Substitutions in a minibinder for a Nostoc tetratricopeptide repeat protein

Target, a tetratricopeptide repeat protein from Nostoc: MAIRLTDTPKVPTLTAEDFFNQGLDKQKKGDLQGAITAYTEAIRLNPNFAPAYYNRGVVRTELGDKKGAITDLQQAADIFKQQGKIEDYQKALEIINQLQK

Starting binder: EEEEEEELSERVYELLREVEENPDRAEEIIERAYRRAVKKGPEAAIRFLAIFYAFIFPSGKSHRELFKILRKVQKRVEEELEEEEEQ

Computed backbone of the complex, before any changes:
Amino acid sequence: MAIRLTDTPKVPTLTAEDFFNQGLDKQKKGDLQGAITAYTEAIRLNPNFAPAYYNRGVVRTELGDKKGAITDLQQAADIFKQQGKIEDYQKALEIINQLQK
Amino acid sequence: EEEEEEELSERVYELLREVEENPDRAEEIIERAYRRAVKKGPEAAIRFLAIFYAFIFPSGKSHRELFKILRKVQKRVEEELEEEEEQ
Repeated sequence: MAIRLTDTPKVPTLTAEDFFNQGLDKQKKGDLQGAITAYTEAIRLNPNFAPAYYNRGVVRTELGDKKGAITDLQQAADIFKQQGKIEDYQKALEIINQLQK
Repeated sequence: EEEEEEELSERVYELLREVEENPDRAEEIIERAYRRAVKKGPEAAIRFLAIFYAFIFPSGKSHRELFKILRKVQKRVEEELEEEEEQ
């Protein structure tokens, strides 16, 4: 008796990075809402994926959602700082500070 | 012109492609685009910077050079604006 249900071919599982790259592609093409959806899925799969927060915040800036953008950019900044990525932290802070003026 | 119909993210991506195709003119190309954003106002300039960073964030290729060029251009333009305000 075979009990291995795992012998079925697996559908490729998309990673947080895969959804992030989909978001980038959509953003590059001007599909801003599609980019938000993809970055959101990247974040769901990896809540510590700082670039996805940063890029979602940027798209929100482009759409005029300043409060949502600042929330996302602050989350990205916090994660970059925790990871020791000081240049990326400073980039995120720069944008936050300018949006708040 | 139809620039107002095209999203800024799309225009910045096209800018970066132009830079990639003309690396010897990268600073000139980036400066021209940044000055255009600044002329439209501070909000346009902020959006330009944010989008530029977003597209070079997967760094580790040659993208640090693009960041250095942007910072150089930013500083130059900001110093010019300060001088104009003092006159």

Every structure and outcome here is a computer prediction, and none has been measured in a lab.

1. Q: Is the variant with E10→M, I51→V and F55→H worth pursuing for predicted binding? A: No, it is predicted to bind far worse than the starting binder, our reference, and has no reliable placement on the target. In the reference, binder E10 touches target K29, I51 meets target V58 and E62, and F55 lies against target L24, Q27 and K28. A shorter residue at 51 and a more polar ring at 55 may weaken this packing, but the effects cannot be separated. The reference stays.

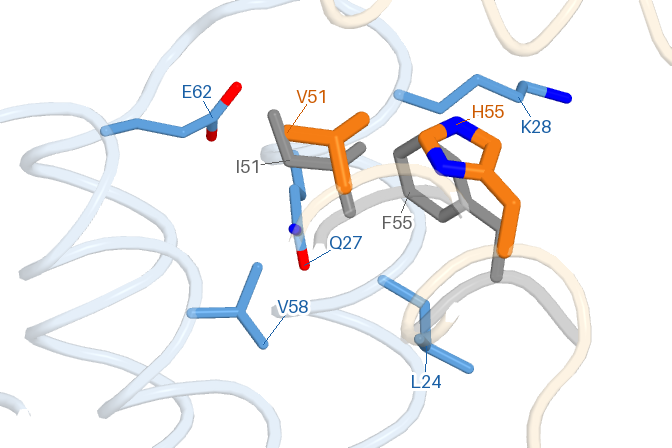
Binder F55→H and I51→V near target L24, Q27, K28, V58 and E62, with old side chains gray, new ones orange and target residues blue. The close-ups each come from a single predicted structure, whose polar contacts are dashed; some don't hold up in repeat predictions, and the text doesn't count them.

2. Q: Will E7→D, L8→F and R64→F let the binder engage the target more strongly in the model? A: No, less strongly, so they are dropped. Binder D7 gives up the contact with target G30 and L32 while staying near the like charge of target E62. Binder position 8 loses its backbone hydrogen bond to that glutamate, and F64, being uncharged, cannot keep the salt bridge to target E87. Any of these losses could contribute.

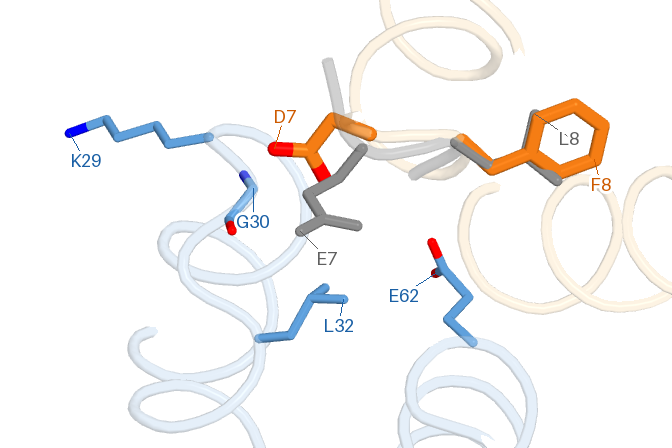
Binder E7→D and L8→F beside target K29, G30, L32 and E62.

3. Q: Is predicted binding tighter, looser or the same with Y53→S, A54→G and F67→L? A: Much looser, with no dependable bound arrangement, and the reference stands. In its third helix, binder Y53 covers target Y54, K91 and I95 and hydrogen-bonds to E94, while binder A54 meets target Y54 and V58. Binder F67, in the fourth helix, rests against target K91. All three side chains shrink, and glycine can destabilize a helix, so the combination may remove too much support.

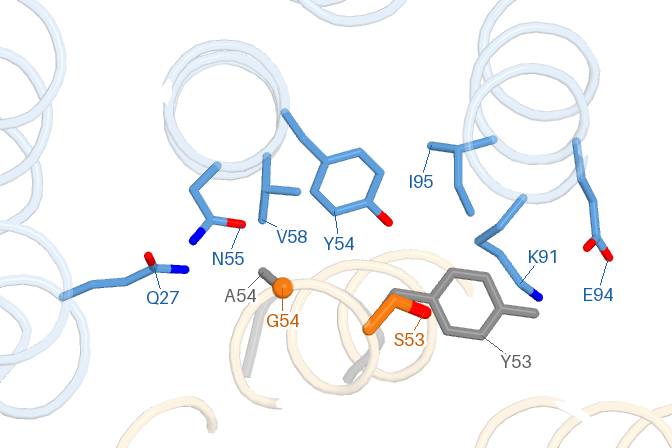
Binder A54→G and Y53→S with target Y54, V58, K91, E94 and I95.

4. Q: Is this binder's predicted binding improved by S9→L, R47→I and Q74→F? A: It appears not; binding worsens sharply, no convincing complex forms, and the variant is set aside. Binder S9, in the first helix, hydrogen-bonds to target Q27 and E62, binder R47 touches target T61, and binder Q74 hydrogen-bonds to target E94. The hydrophobic replacements cannot form side-chain hydrogen bonds, which probably suits these polar partners poorly.

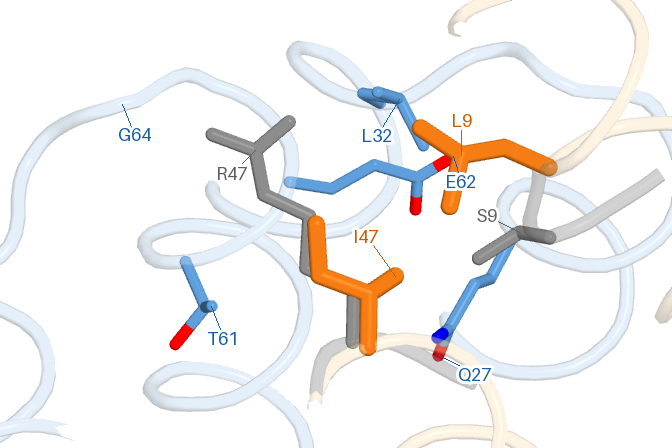
Binder S9→L and R47→I, overlaid on the reference pose, near target Q27, T61 and E62.

5. Q: Is the I46→L variant worth pursuing for predicted binding? A: No, it is expected to bind worse, so I46 stays. This third-helix isoleucine sits against target Q98 and L99. Leucine keeps Q98 but trades L99 for I95, and the neighboring binder R47 loses target T61. The two side chains are equal in size and similarly hydrophobic, so the position of the branch seems to matter.

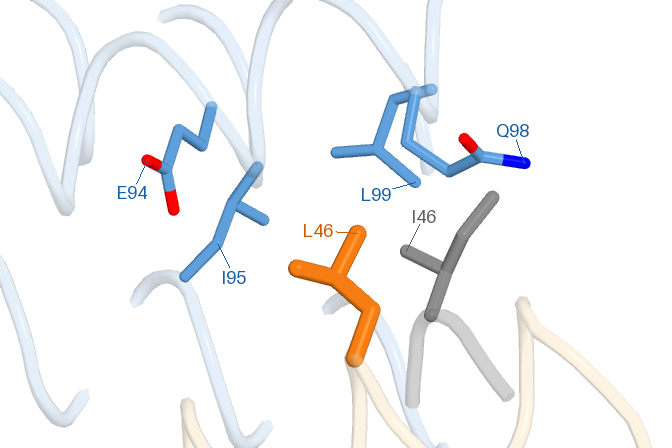
Binder I46→L beside target I95, Q98 and L99.

6. Q: Will Y53→K, A54→Y and F55→W let the binder engage the target more strongly in the model? A: No, far less strongly; the variant finds no trustworthy position and is discarded. These consecutive binder residues normally span the target from K91 and I95, through Y54 and V58, to L24 and K28. Lysine brings a positive charge toward target K91, and the larger rings may crowd a close-fitting surface, though no single cause is isolated.

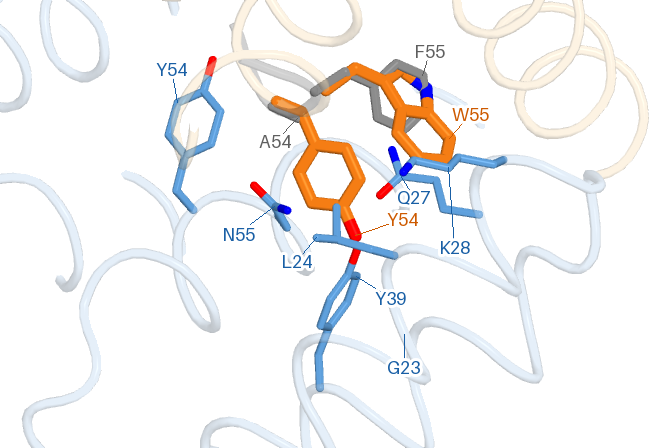
Binder A54→Y and F55→W, overlaid on the reference pose, near target L24, Q27, K28, Y54 and N55.

7. Q: What is the computed verdict on E7→V, Y13→L and F55→I: tighter, looser or the same binding? A: Much looser, without a credible docked structure, so the reference holds. Valine removes the charge from binder loop residue E7, which lies by target G30, L32 and E62. The other substitutions remove binder rings that lean on target K28, and at 55 on L24 and Q27 too. Branched side chains may be poor stand-ins for those flat surfaces.

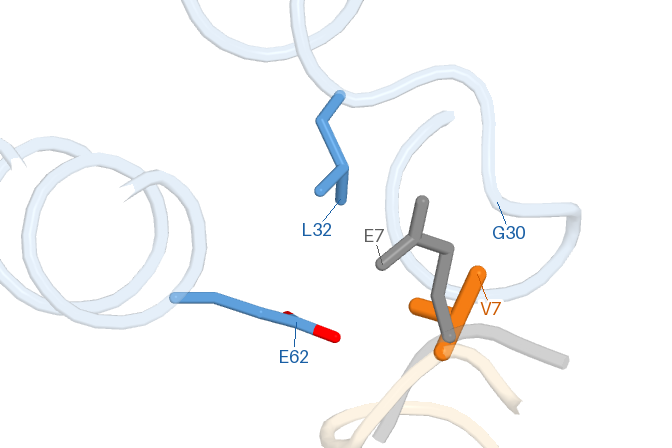
Binder E7→V near target G30, L32 and E62.

8. Q: Is this binder improved by E7→Q, Y53→L and F67→W, as modelled? A: It appears not; binding worsens and none is kept. Binder Q7 removes the like-charge pairing with target E62 and retains G30, but loses L32. Binder L53 still meets target Y54, K91 and I95, while binder W67 reaches target E87 as well as K91. However, target E94 loses its hydrogen bonds from binder positions 53 and 74, which may outweigh the added contact.

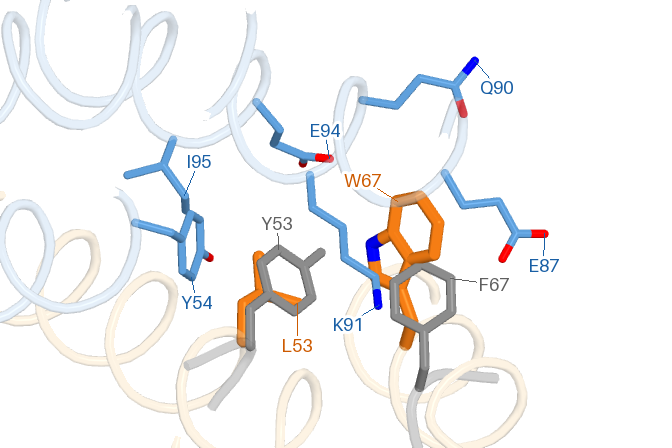
Binder Y53→L and F67→W with target Y54, E87, K91, E94 and I95.

9. Q: Is the variant with Y13→N, Y53→S and A54→G worth pursuing for predicted binding? A: No, it is predicted to bind worse and is not carried forward. Binder N13 adds a hydrogen bond to target K28, and the backbone of G54 forms one with target N55. Against that, binder 53 loses target I95 and E94, binder 54 loses target Y54 and V58, and binder S9 no longer hydrogen-bonds to target Q27 or E62. The new bonds apparently do not compensate.

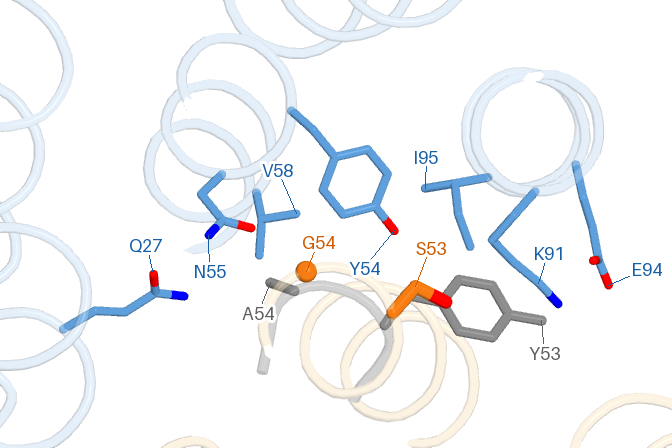
Binder A54→G and Y53→S near target Q27, Y54, N55, V58, E94 and I95.

10. Q: Will P58→R let the binder engage the target more strongly in the model? A: No, far less strongly, so proline remains. In the loop after the binder's third helix, P58 touches target F20. Arginine instead hydrogen-bonds to target N21 and reaches L24. Elsewhere, binder Y53 gains target D88, but binder S9 loses hydrogen bonds to target Q27 and E62, and binder I46 shifts from target L99 to I95. A long charged side chain at this hydrophobic patch may unsettle the wider fit.

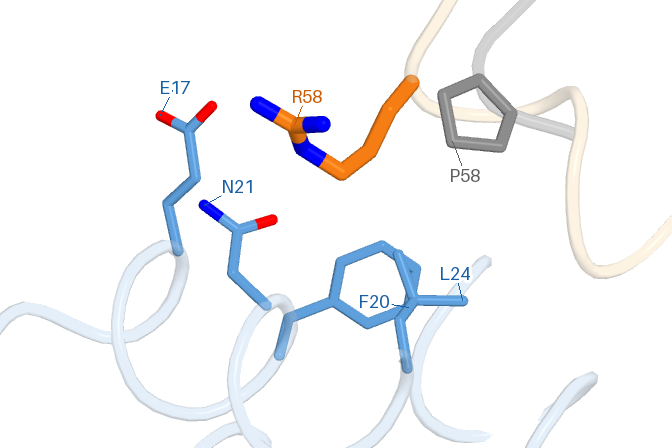
Binder P58→R beside target E17, F20, N21 and L24.

11. Q: Is predicted binding tighter, looser or the same with R47→K? A: Tighter, and this variant becomes the reference. Binder R47, in the third helix, touches target T61; lysine keeps that contact and also lies against target E62. It preserves a positive charge near the acidic residue, and its slimmer, flexible end probably fits there more easily than arginine's broad guanidinium group.

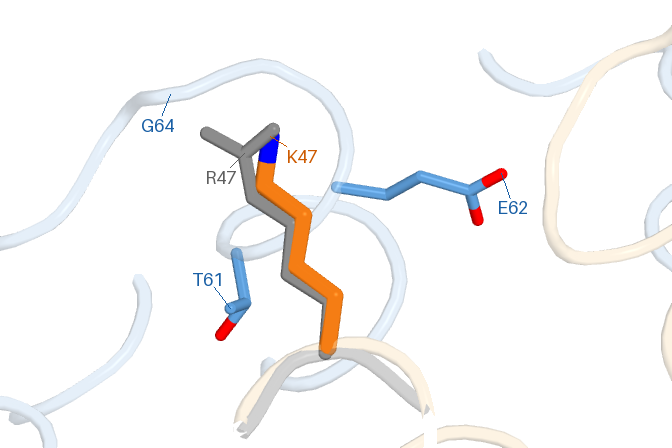
Binder R47→K next to target T61, E62 and G64.

12. Q: Is this binder's predicted binding improved by E7→T, P42→R and F55→Y? A: It appears so, and all three enter the reference. Binder T7 keeps target G30 and L32 without placing a negative charge near E62. Where binder P42 has no lasting contact, arginine hydrogen-bonds to the backbone of target Q98 and touches K101, despite their like charges. Binder Y55 preserves the ring contact with target L24, Q27 and K28, although binder I51 loses target E62. Charge relief and added reach are plausible reasons, but the credit belongs to the set.

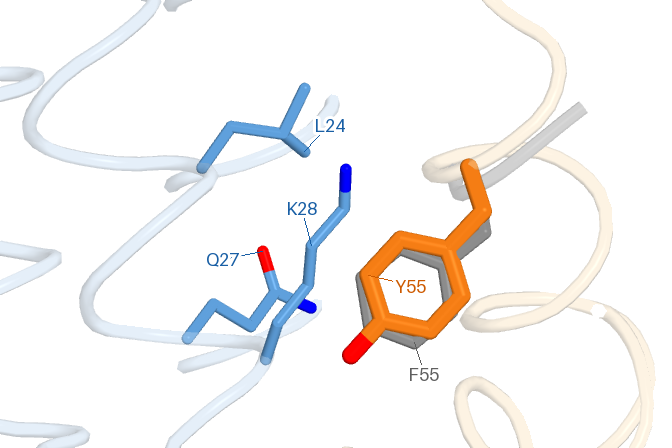
Binder F55→Y against target L24, Q27 and K28.

13. Q: Is the variant with Y53→S, A54→S and P58→M worth pursuing for predicted binding? A: Yes, it is expected to bind better and takes over as the reference. Binder S53 gives up target K91, E94 and I95 but hydrogen-bonds to target Y54, which loses its bond to the backbone of binder A50. Binder S54 keeps target V58, hydrogen-bonds to Q27 and bonds through its backbone to N55. Binder M58 meets target L24, whereas proline only grazes F20. Binder I51, I56 and F57 also gain target E62, K91 and F20, respectively, suggesting that the helix settles into a closer fit. Y53→S also appears in two variants with weaker predicted binding, both with G54, so its value may depend on its neighbors.

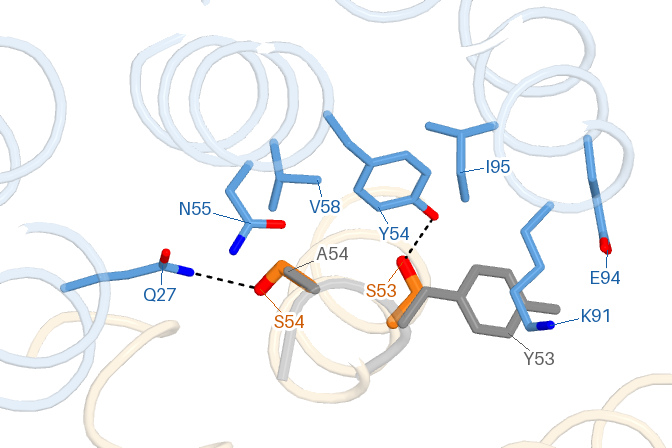
Binder A54→S and Y53→S with target Q27, Y54, N55, V58 and K91.

14. Q: Will Y13→N alone let the binder engage the target more strongly in the model? A: No, less strongly, so Y13 is retained. Asparagine still touches target K28, and binder M58 gains target F20 and P51. But binder S9 loses its hydrogen bond to target Q27, and binder I56 and F57 lose target K91 and F20. The tyrosine ring may steady the first helix against the lysine; S9 also loses that bond in variant 9, which shares this substitution.

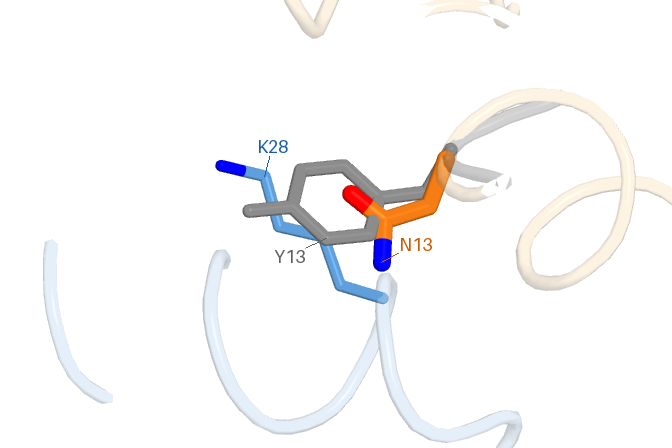
Binder Y13→N beside target K28.

15. Q: What is the computed verdict on G60→S: tighter, looser or the same binding? A: Looser, and the reference keeps its glycine. Neither residue makes a persistent target contact from this binder loop, so the contacts do not explain the result. Glycine may allow a backbone turn between the third and fourth helices that serine adopts less readily.

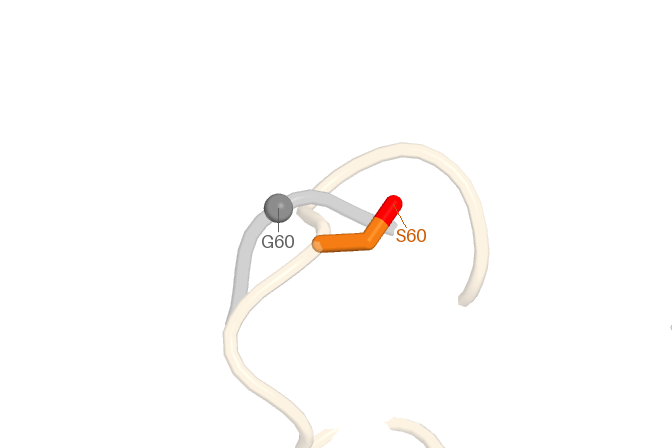
Binder G60→S, with no target residue close enough to be drawn.

16. Q: Is this binder improved by F57→L, as modelled? A: It appears not; binding worsens, so F57 stays. At the end of the binder's third helix, its ring sits among target F20, P51, Y54, F80 and D88. Leucine keeps all but F20, while binder M58 moves from target L24 to F20, F49 and P51. Binder S53 loses its hydrogen bond to target Y54, and binder I56 loses target K91. The smaller side chain probably underfills this largely aromatic pocket.

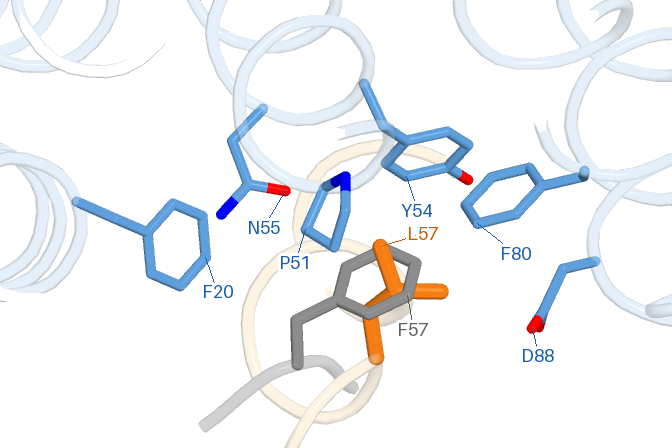
Binder F57→L among target F20, P51, Y54, F80 and D88.

17. Q: Is the A50→L variant worth pursuing for predicted binding? A: No, it is predicted to bind far worse and is dropped. Binder A50 faces target V58 and I95 from the middle of the third helix. Leucine adds target T61, L73 and L99, but binder I56 loses target K91 and binder Q74 loses its hydrogen bond to target E94. The extra bulk probably wedges the surfaces apart, even though the side chain itself touches more of the target.

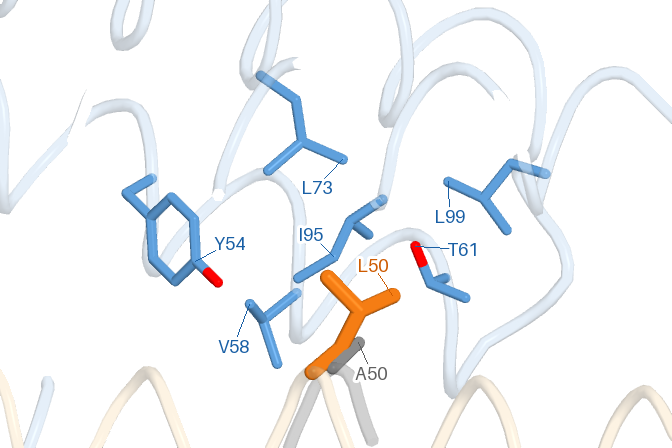
Binder A50→L with target V58, T61, L73, I95 and L99.

18. Q: Will E10→Q, R17→E and F57→L let the binder engage the target more strongly in the model? A: No, less strongly, leaving the reference unchanged. Binder Q10 keeps target K29 and G30 and adds a hydrogen bond to the K29 backbone, while binder 17 has no stable contact with either side chain. Binder L57 again loses target F20, the S53 hydrogen bond and I56 contact again disappear, and binder R64 loses its salt bridge to target D88. Since F57→L alone weakens predicted binding, it is the likeliest cause.

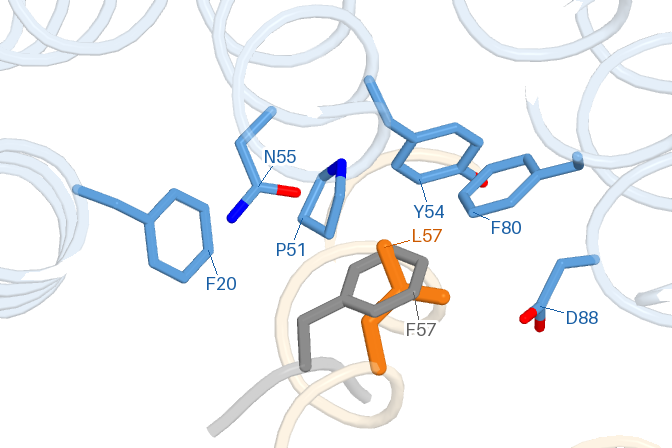
Binder F57→L near target F20, P51, Y54, N55, F80 and D88.

19. Q: Is predicted binding tighter, looser or the same with E10→Q, F57→L and S62→E? A: Looser, and the variant is not adopted. Binder Q10 again bonds to the backbone of target K29, and binder 62, in the fourth helix, has no consistent target contact before or after. Binder L57 lacks target F20, S53 loses its bond to target Y54, and I56 and M58 lose target K91 and L24. These losses echo F57→L alone, and the other substitutions apparently cannot offset them.

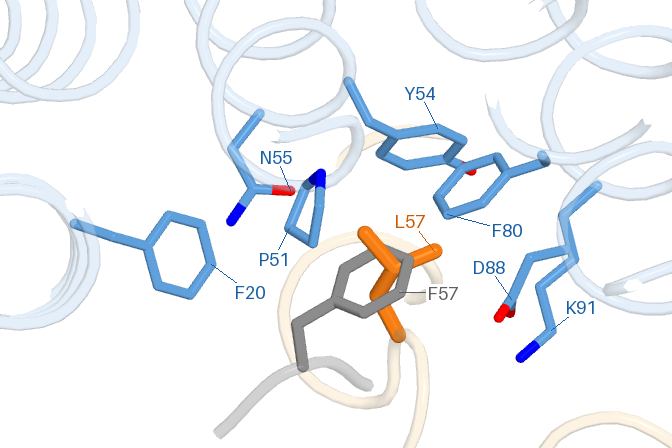
Binder F57→L beside target F20, P51, Y54, F80, D88 and K91.

The best design is variant 13, which carries E7→T, P42→R, R47→K, Y53→S, A54→S, F55→Y and P58→M. It has a confidently modelled interface and is predicted to bind far better than the starting binder.

Final binder: EEEEEETLSERVYELLREVEENPDRAEEIIERAYRRAVKKGREAAIKFLAIFSSYIFMSGKSHRELFKILRKVQKRVEEELEEEEEQ

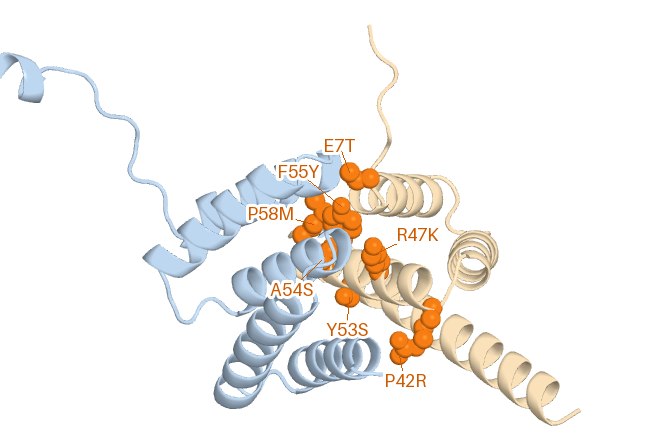
The whole final complex, with the target pale blue, the binder pale orange and side chains that differ from the start as orange spheres.

For this target, the predictions favor an interface carried by the binder's third helix, with a close match in side-chain size. The clearest preferences are phenylalanine at binder 57 for the pocket around target F20, Y54 and F80, a small alanine at 50 against target V58 and I95, isoleucine at 46 by target Q98, and lysine at 47 by target T61 and E62. The first helix benefits from tyrosine at 13 against target K28, and the loop at 60 from glycine.

Other preferences emerge only in combination. Serines at binder 53 and 54 supply hydrogen bonds to target Y54 and Q27, tyrosine at 55 and methionine at 58 cover target L24, neutral threonine at 7 touches target G30 and L32, and arginine at 42 reaches the target Q98 backbone. The polar links from binder S9 to target Q27 and E62, R64 to target D88, and Q74 to target E94 look worth preserving.

The predictions argue against leucine at binder 46, 50 or 57, arginine at 58, asparagine at 13 and serine at 60. They also disfavor added contacts at one position that come at the expense of packing and hydrogen bonds elsewhere.